The target was a DUF4878 domain-containing protein from Lutibacter.

Target sequence: MKKSAIYVAILTVFSFIGFYSCSGTSSNSPGKAVISLYEKMKSQDFEKVAKMYVTKDGEQLSEDEAKKIEGLIGMGSKEYEKKGGLDTITIDEEKINDDGTSAKVDFTVHYKNGDTDKEHASLIKVNGDWFIQVTNF

Starting minibinder sequence: SFMLSFIRGALNHARENKSPEADQRLRDSLEILAAKKANPGFFESEEEEQEARRLEAEIQEFLQ

The predicted pose of the binder on its target:
Amino acid sequence: MKKSAIYVAILTVFSFIGFYSCSGTSSNSPGKAVISLYEKMKSQDFEKVAKMYVTKDGEQLSEDEAKKIEGLIGMGSKEYEKKGGLDTITIDEEKINDDGTSAKVDFTVHYKNGDTDKEHASLIKVNGDWFIQVTNF
Amino acid sequence: SFMLSFIRGALNHARENKSPEADQRLRDSLEILAAKKANPGFFESEEEEQEARRLEAEIQEFLQ
Repeated sequence: MKKSAIYVAILTVFSFIGFYSCSGTSSNSPGKAVISLYEKMKSQDFEKVAKMYVTKDGEQLSEDEAKKIEGLIGMGSKEYEKKGGLDTITIDEEKINDDGTSAKVDFTVHYKNGDTDKEHASLIKVNGDWFIQVTNF
Repeated sequence: SFMLSFIRGALNHARENKSPEADQRLRDSLEILAAKKANPGFFESEEEEQEARRLEAEIQEFLQ
């Protein structure tokens, strides 16, 4: 019956929409990449944190470079414990360049003790995903 | 700056919790700072560059 064919089409569309949503873990904006980085730091997954970094030219870090970033961020983030740990971040400004290949993000880090820090990051788009440039402090 | 804040935090942690592992992480941070200095166009401000130089000096003194 024609009503059954319509229901099948609707279910198929919902399946594609659901599949689409399940694949939304990639960083599709510079601000979302920064949020994702901090989510990984909250879970103490510093290996994944290091994988969000690229060289100034957008190239993958060597294994040695990635291990140094992983270790440094892991040790530096221990200072968060003095403030009760990370709470959330808020994106204050996102500036994407004219051709959409690089960005600067200003953001505020909120700690569980109520303290905040203003920070900034420089990012580059590589194969559709945003990464943090290791040489832009 | 994001990375400089992590390096500052690592130095603070190392001062309170000395270990060979902390010393190695600080030696790694000197390599990162040296790479940044070799590309001075990547500092976003004079203040950021000055903080990077202060961190380098403080880490070198700590590791002596």

All structures and binding effects described here were predicted by computation, and none was measured.

## Design 1: positions 12 and 42

The binder swaps p.Asn12Asp and p.Phe42Met were together predicted to be neutral, so the starting sequence remained the parent, the best design so far. In helix 1, Asp12 kept the asparagine's contact with target Glu79 but put a negative charge beside it. Loop residue Phe42 had rested against target Lys56 and Thr135, whereas methionine only grazed Thr135.

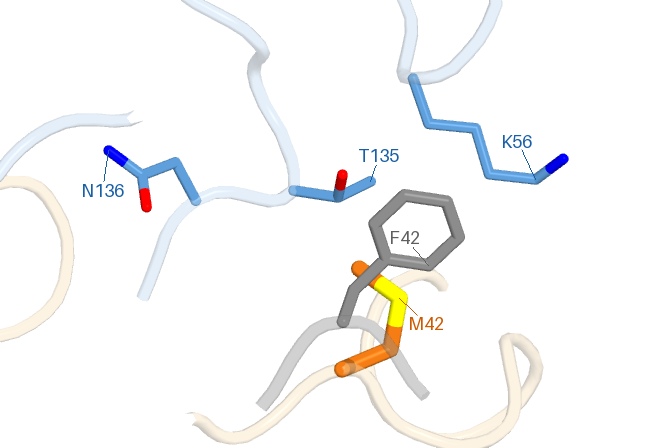
The p.Phe42Met swap, with the old side chain in gray, the new one in orange, and target Lys56, Thr135 and Asn136 in blue. Only one of the repeated predictions is pictured each time, with dashes for its possible hydrogen bonds; the text counts only contacts that most of the models share.

## Design 2: position 42

On its own, p.Phe42Thr was predicted to be neutral and was not kept. The small, polar threonine still met target Thr135 but no longer reached Lys56, while binder Ser1 gained contact with target His120. The aromatic ring in this loop appeared dispensable.

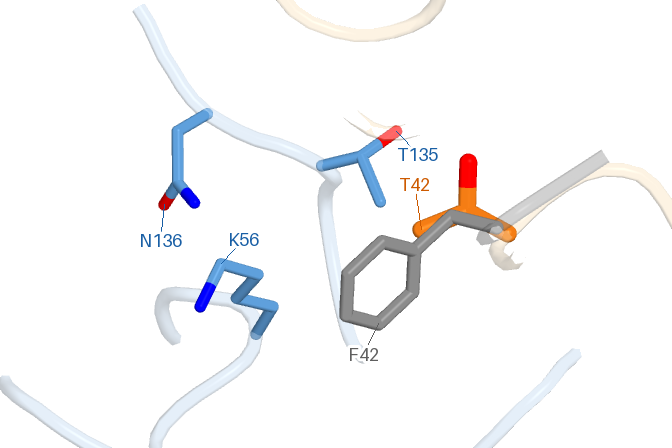
The p.Phe42Thr swap near target Lys56, Thr135 and Asn136.

## Design 3: position 36

The prediction for p.Lys36Arg was neutral, leaving the parent unchanged. Lys36, in binder helix 2, had lain against target Thr135. Arginine preserved the positive charge but found no stable partner. Elsewhere, binder Phe42 lost target Lys56, and binder Ser1 picked up target His120.

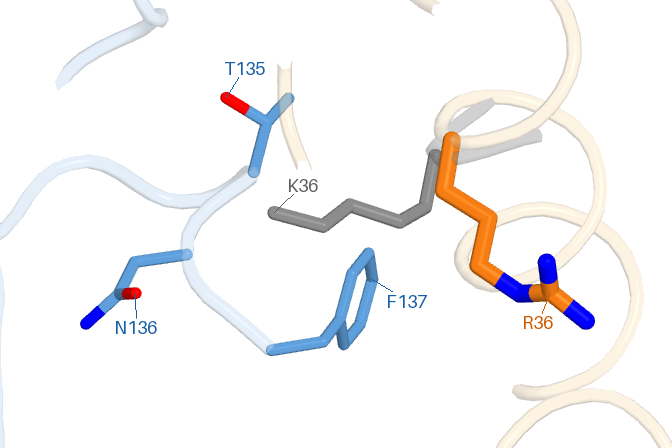
The p.Lys36Arg swap with target Thr135, Asn136 and Phe137.

## Design 4: positions 2 and 26

Combining p.Phe2Gln with p.Leu26Trp was predicted to be strongly deleterious, and both were dropped. In helix 1, Phe2 had occupied a hydrophobic patch formed by target Leu37, Tyr38, Tyr53, Phe107 and Ile132. Glutamine gave up most of that packing and hydrogen-bonded to the tyrosines, while its backbone bonded to that of target His120.

In helix 2, Trp26 touched target Met75 as leucine had, but binder Ala22 and Ser29 lost their respective contacts with target Met75 and Leu72. Either a polar group in the patch or a bulky ring displacing helix 2 could have been responsible; the swaps were not tested separately.

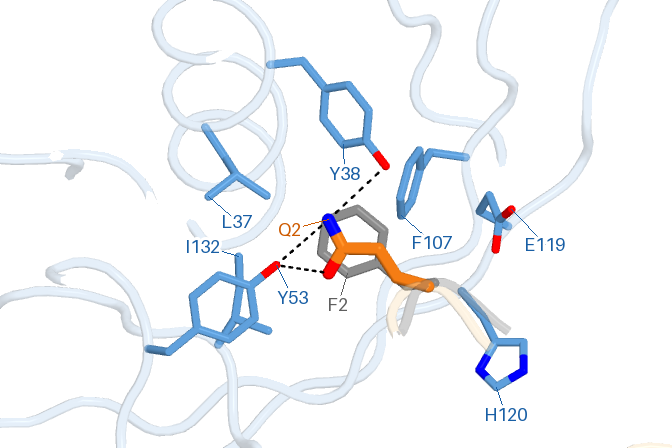
The p.Phe2Gln swap among target Leu37, Tyr38, Tyr53, Phe107, Glu119, His120 and Ile132.

## Design 5: position 29

A strongly deleterious effect was predicted for p.Ser29Asn, which was discarded. Ser29 in helix 2 had sat against target Leu72. With asparagine, the binder could not be placed reliably on the target, so no new contacts could be read. The larger amide may have lacked room at this spot.

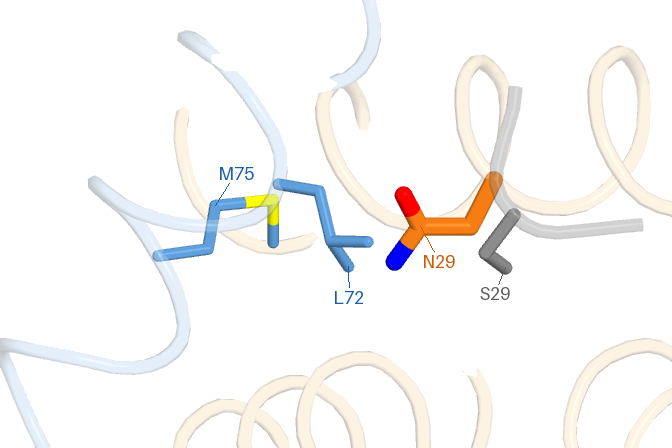
The p.Ser29Asn swap beside target Leu72 and Met75.

## Design 6: position 6

The swap p.Phe6Trp was predicted to be neutral, and the parent stood. Phe6 in helix 1 had contacted target Met41, Ile73 and Tyr80. Tryptophan retained Met41 and Ile73, reached target Leu37 and formed a hydrogen bond to Tyr80. The site seemed to accommodate a larger ring without rewarding it.

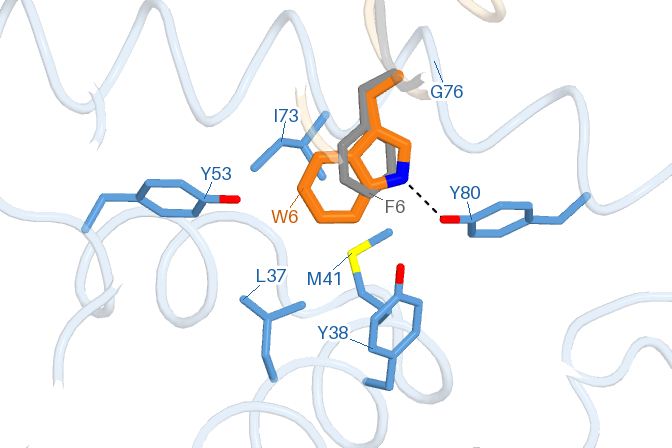
The p.Phe6Trp swap with target residues including Leu37, Met41, Ile73 and Tyr80.

## Design 7: position 2

Predicted to be beneficial, p.Phe2Met gave a new parent. Methionine kept the phenylalanine's contacts with target Leu37, Tyr38 and Phe107, and exchanged Tyr53 and Ile132 for Ala121. Its backbone still hydrogen-bonded to target Glu119 and now also to the backbone of His120. Binder Ser1 and Ile32 gained contacts with target His120 and Ile69, respectively.

A slimmer, flexible side chain may have let the start of helix 1 settle against the target strand. The added backbone bond was no guarantee of benefit, since the glutamine in design 4 had made it too.

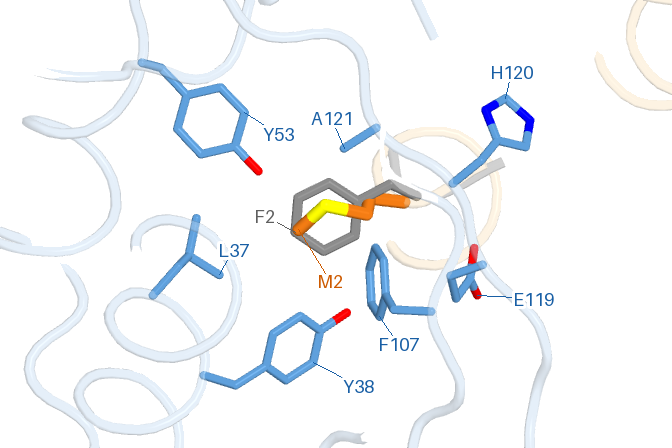
The p.Phe2Met swap among target Leu37, Tyr38, Tyr53, Phe107, Glu119, His120 and Ala121.

## Design 8: position 39

Against the Met2 parent, p.Asn39Asp was predicted to be neutral and was not adopted. The loop asparagine had leaned on target Lys56, and aspartate turned that contact into a salt bridge. Such pairs often yield little at a protein surface, where water competes for both charges.

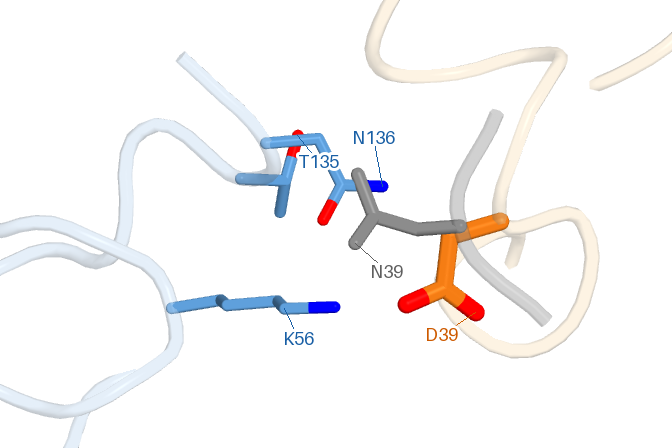
The p.Asn39Asp swap near target Lys56, Thr135 and Asn136.

## Design 9: position 16

The charge reversal p.Glu16Arg had a neutral predicted effect and was set aside. In helix 1, Glu16 had formed a salt bridge with target Lys82 while lying near the like-charged target Glu79. Arginine inverted the arrangement, pairing with Glu79 and approaching Lys82. Attraction and repulsion plausibly offset each other in both cases.

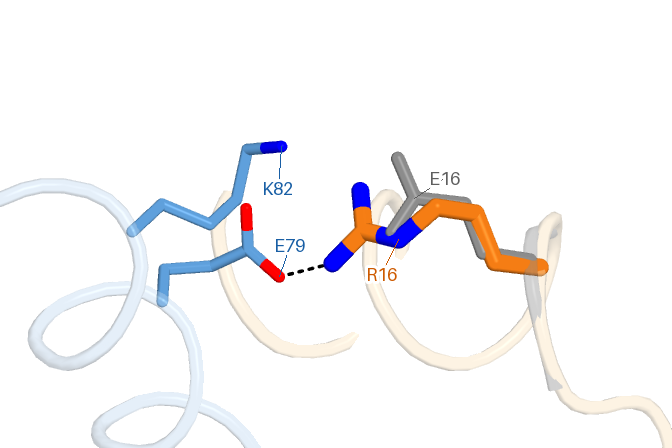
The p.Glu16Arg swap beside target Glu79 and Lys82.

## Design 10: position 6

Introducing p.Phe6Pro was predicted to be neutral, so phenylalanine stayed. Proline held on to target Ile73 but lost Met41. Nearby, the backbone hydrogen bond of binder Met2 moved from target Glu119 to Tyr53, and binder Met3 gained target Ile69. Proline usually strains a helix, and these shifts did not clearly explain why it was tolerated.

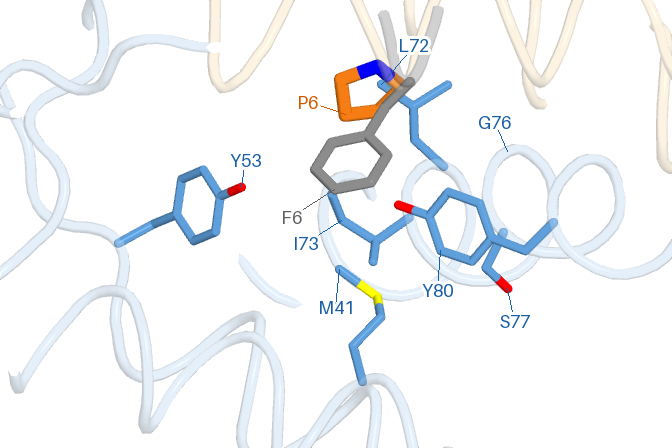
The p.Phe6Pro swap with target residues including Met41, Tyr53 and Ile73.

## Design 11: position 48

In helix 3, p.Glu48His was predicted to be neutral and was not retained. Glutamate had hydrogen-bonded to target His120 and touched target Phe137, while histidine simply rested against His120. Binder Glu44 gained a backbone hydrogen bond with Phe137, which may have compensated.

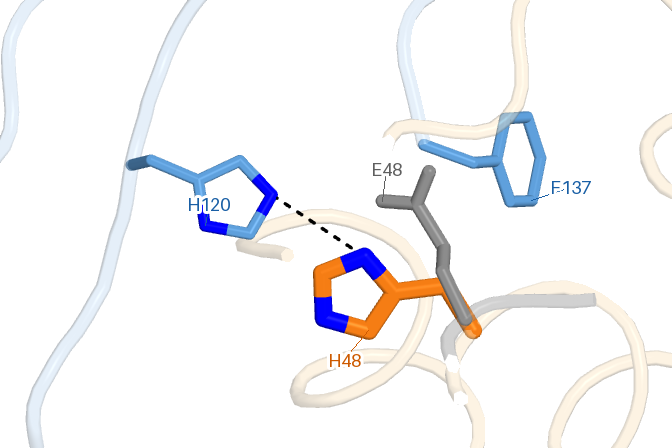
The p.Glu48His swap near target His120 and Phe137.

## Design 12: position 36

The swap p.Lys36Met was predicted to be beneficial and joined Met2 in the parent. In the preceding parent, Lys36 had contacted target Thr135 and Phe137 and hydrogen-bonded to their backbones. Methionine kept only the packing against Thr135. Binder Phe42 gained target Val134, while binder Ser1, Met3 and Leu4 lost Phe137.

These contacts did not readily explain the gain. An uncharged side chain may have been cheaper to shield from water here, which would fit the lack of benefit from arginine.

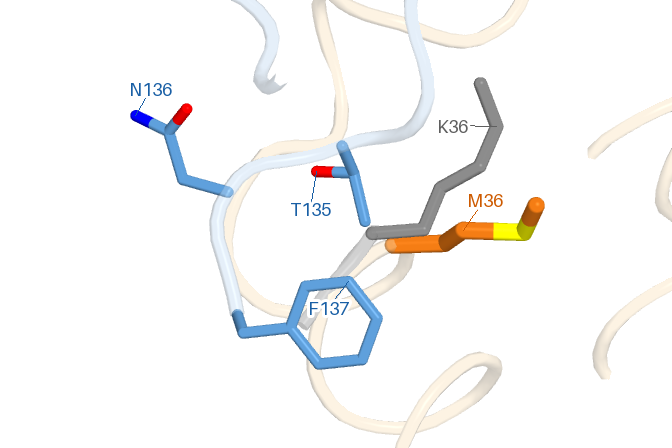
The p.Lys36Met swap with target Thr135, Asn136 and Phe137.

## Design 13: positions 25 and 39

Together, p.Arg25Val and p.Asn39Asp were predicted to be beneficial, and both were carried forward. In helix 2, Val25 kept the arginine's contacts with target Gly71 and Met75 and added Leu72. Binder Met3 and Phe6 also reached Leu72, although binder Ser29 lost it. Asp39 formed a salt bridge with target Lys56, which asparagine had only brushed in the parent. Binder Ala35 took over from Met36 against target Thr135.

A compact hydrophobic residue plausibly suited this nonpolar face of the target helix. The neutral result for Asp39 in design 8 pointed toward valine, but that parent differed, so the credit could not be firmly assigned.

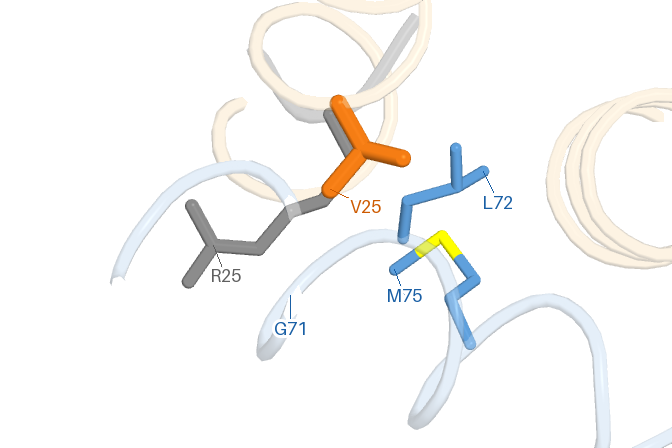
The p.Arg25Val swap beside target Gly71, Leu72 and Met75.

## Design 14: positions 5 and 16

The helix 1 pair p.Ser5His and p.Glu16Trp was predicted to be neutral and went no further. Histidine replaced the serine's hydrogen bond to target Glu119 with glancing contacts to Tyr80, Tyr111, Asp117 and Glu119. Tryptophan only skimmed target Lys82, removing the salt bridge but also the like-charge approach to target Glu79. Neither original polar interaction appeared essential.

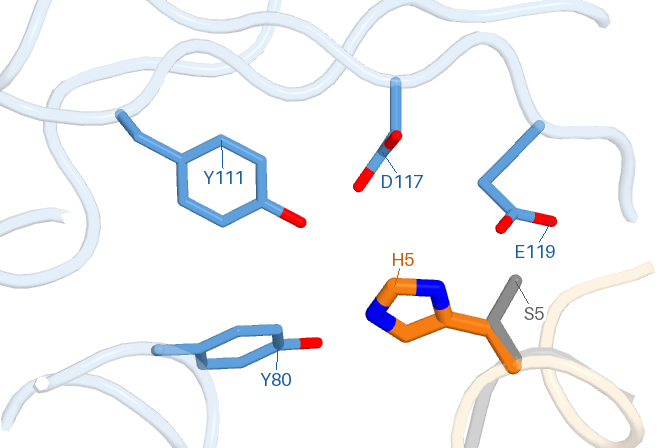
The p.Ser5His swap among target Tyr80, Tyr111, Asp117 and Glu119.

## Design 15: position 39

Lengthening the acidic side chain with p.Asp39Glu was predicted to be neutral, and aspartate remained. Glutamate preserved the packing and salt bridge with target Lys56 and added a hydrogen bond to target Thr135. Either length seemed adequate to reach the flexible lysine.

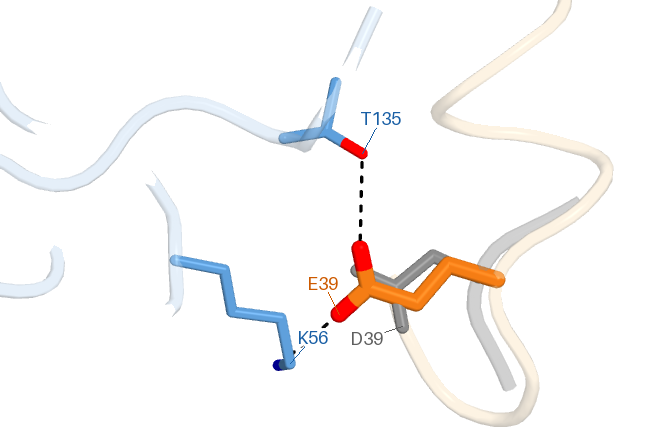
The p.Asp39Glu swap near target Lys56 and Thr135.

## Design 16: position 44

For p.Glu44Lys the prediction was neutral, and the parent was retained. The loop glutamate had paired with target Lys104 while sitting close to target Asp106. Lysine paired with Asp106 instead and kept the contact with target His120. This mixed-charge strand surface apparently offered a partner for either sign.

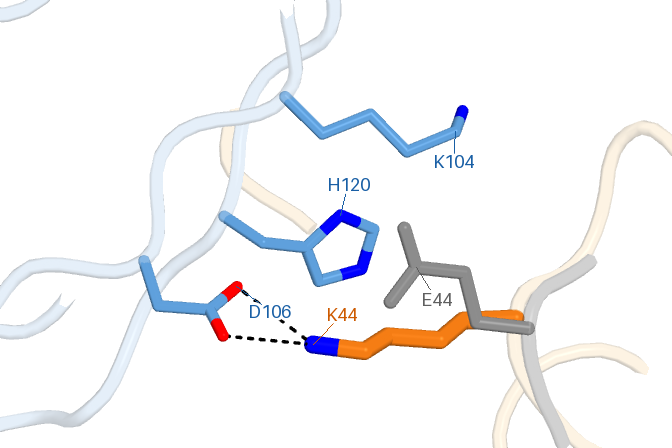
The p.Glu44Lys swap with target Lys104, Asp106 and His120.

## Design 17: position 18

The swap p.Lys18Pro was predicted to be neutral and was not taken up. Neither residue made persistent contact with the target, and this binder loop presumably accepted the restricted backbone of proline.

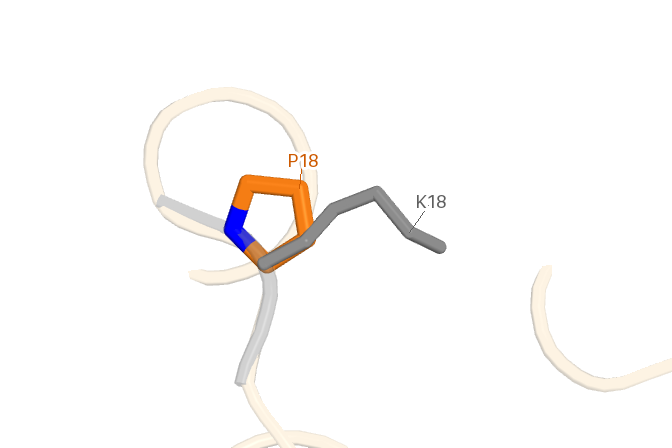
The p.Lys18Pro swap, with no target residue near enough to be drawn.

## Design 18: position 2

A neutral effect was predicted for p.Met2Ser, leaving methionine in place. Serine lost the packing against target Leu37, Tyr38, Phe107 and Ala121, but touched target Glu119 and kept the backbone hydrogen bonds to Glu119 and His120. Binder Ser1 added a backbone hydrogen bond to His120. Pairing with the strand may therefore have made up for leaving the hydrophobic patch unfilled.

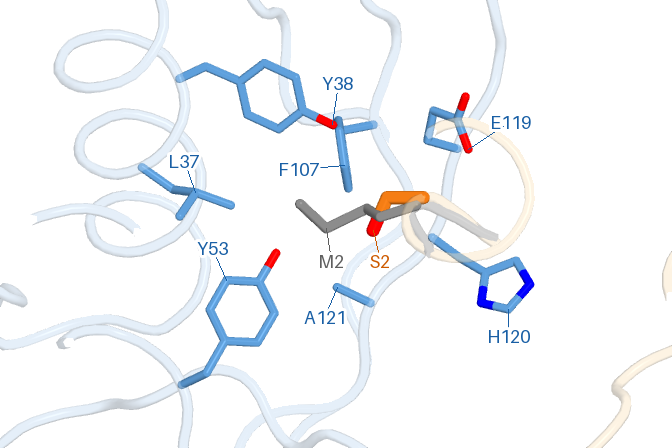
The p.Met2Ser swap among target Leu37, Tyr38, Tyr53, Phe107, Glu119, His120 and Ala121.

## Best design and target preferences

Design 13 was the best overall. It carried p.Phe2Met, p.Arg25Val, p.Lys36Met and p.Asn39Asp, a combination predicted to be strongly beneficial relative to the start, with a confidently modelled interface.

Final sequence: SMMLSFIRGALNHARENKSPEADQVLRDSLEILAAMKADPGFFESEEEEQEARRLEAEIQEFLQ

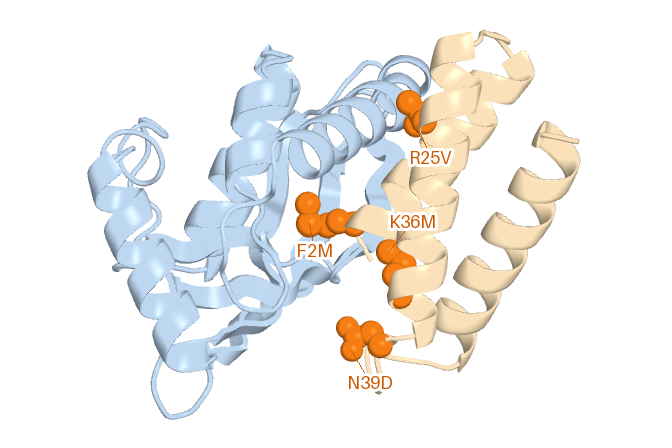
The whole final complex, with the target in pale blue, the binder in pale orange and side chains that differ from the start as orange spheres.

The predictions favored a binder that covered target Leu72 and Met75 with largely nonpolar side chains, here Met3, Phe6, Ile7, Ala10, Ala22 and Val25, and whose backbone at position 2 bonded to target Glu119 and His120. At that binder position methionine was preferred to phenylalanine, and serine did about as well as methionine. The favored helix 2 had a small serine at 29, uncharged methionine at 36 and compact valine at 25, the last tested only alongside an acidic residue at 39 facing target Lys56.

Binder positions 6, 18, 42 and 48 tolerated the replacements tried, and 16 and 44 accepted either charge. Extra hydrogen bonds or salt bridges were not reliably rewarded. The changes to avoid, on these predictions, were asparagine at 29 and the combination of glutamine at 2 with tryptophan at 26.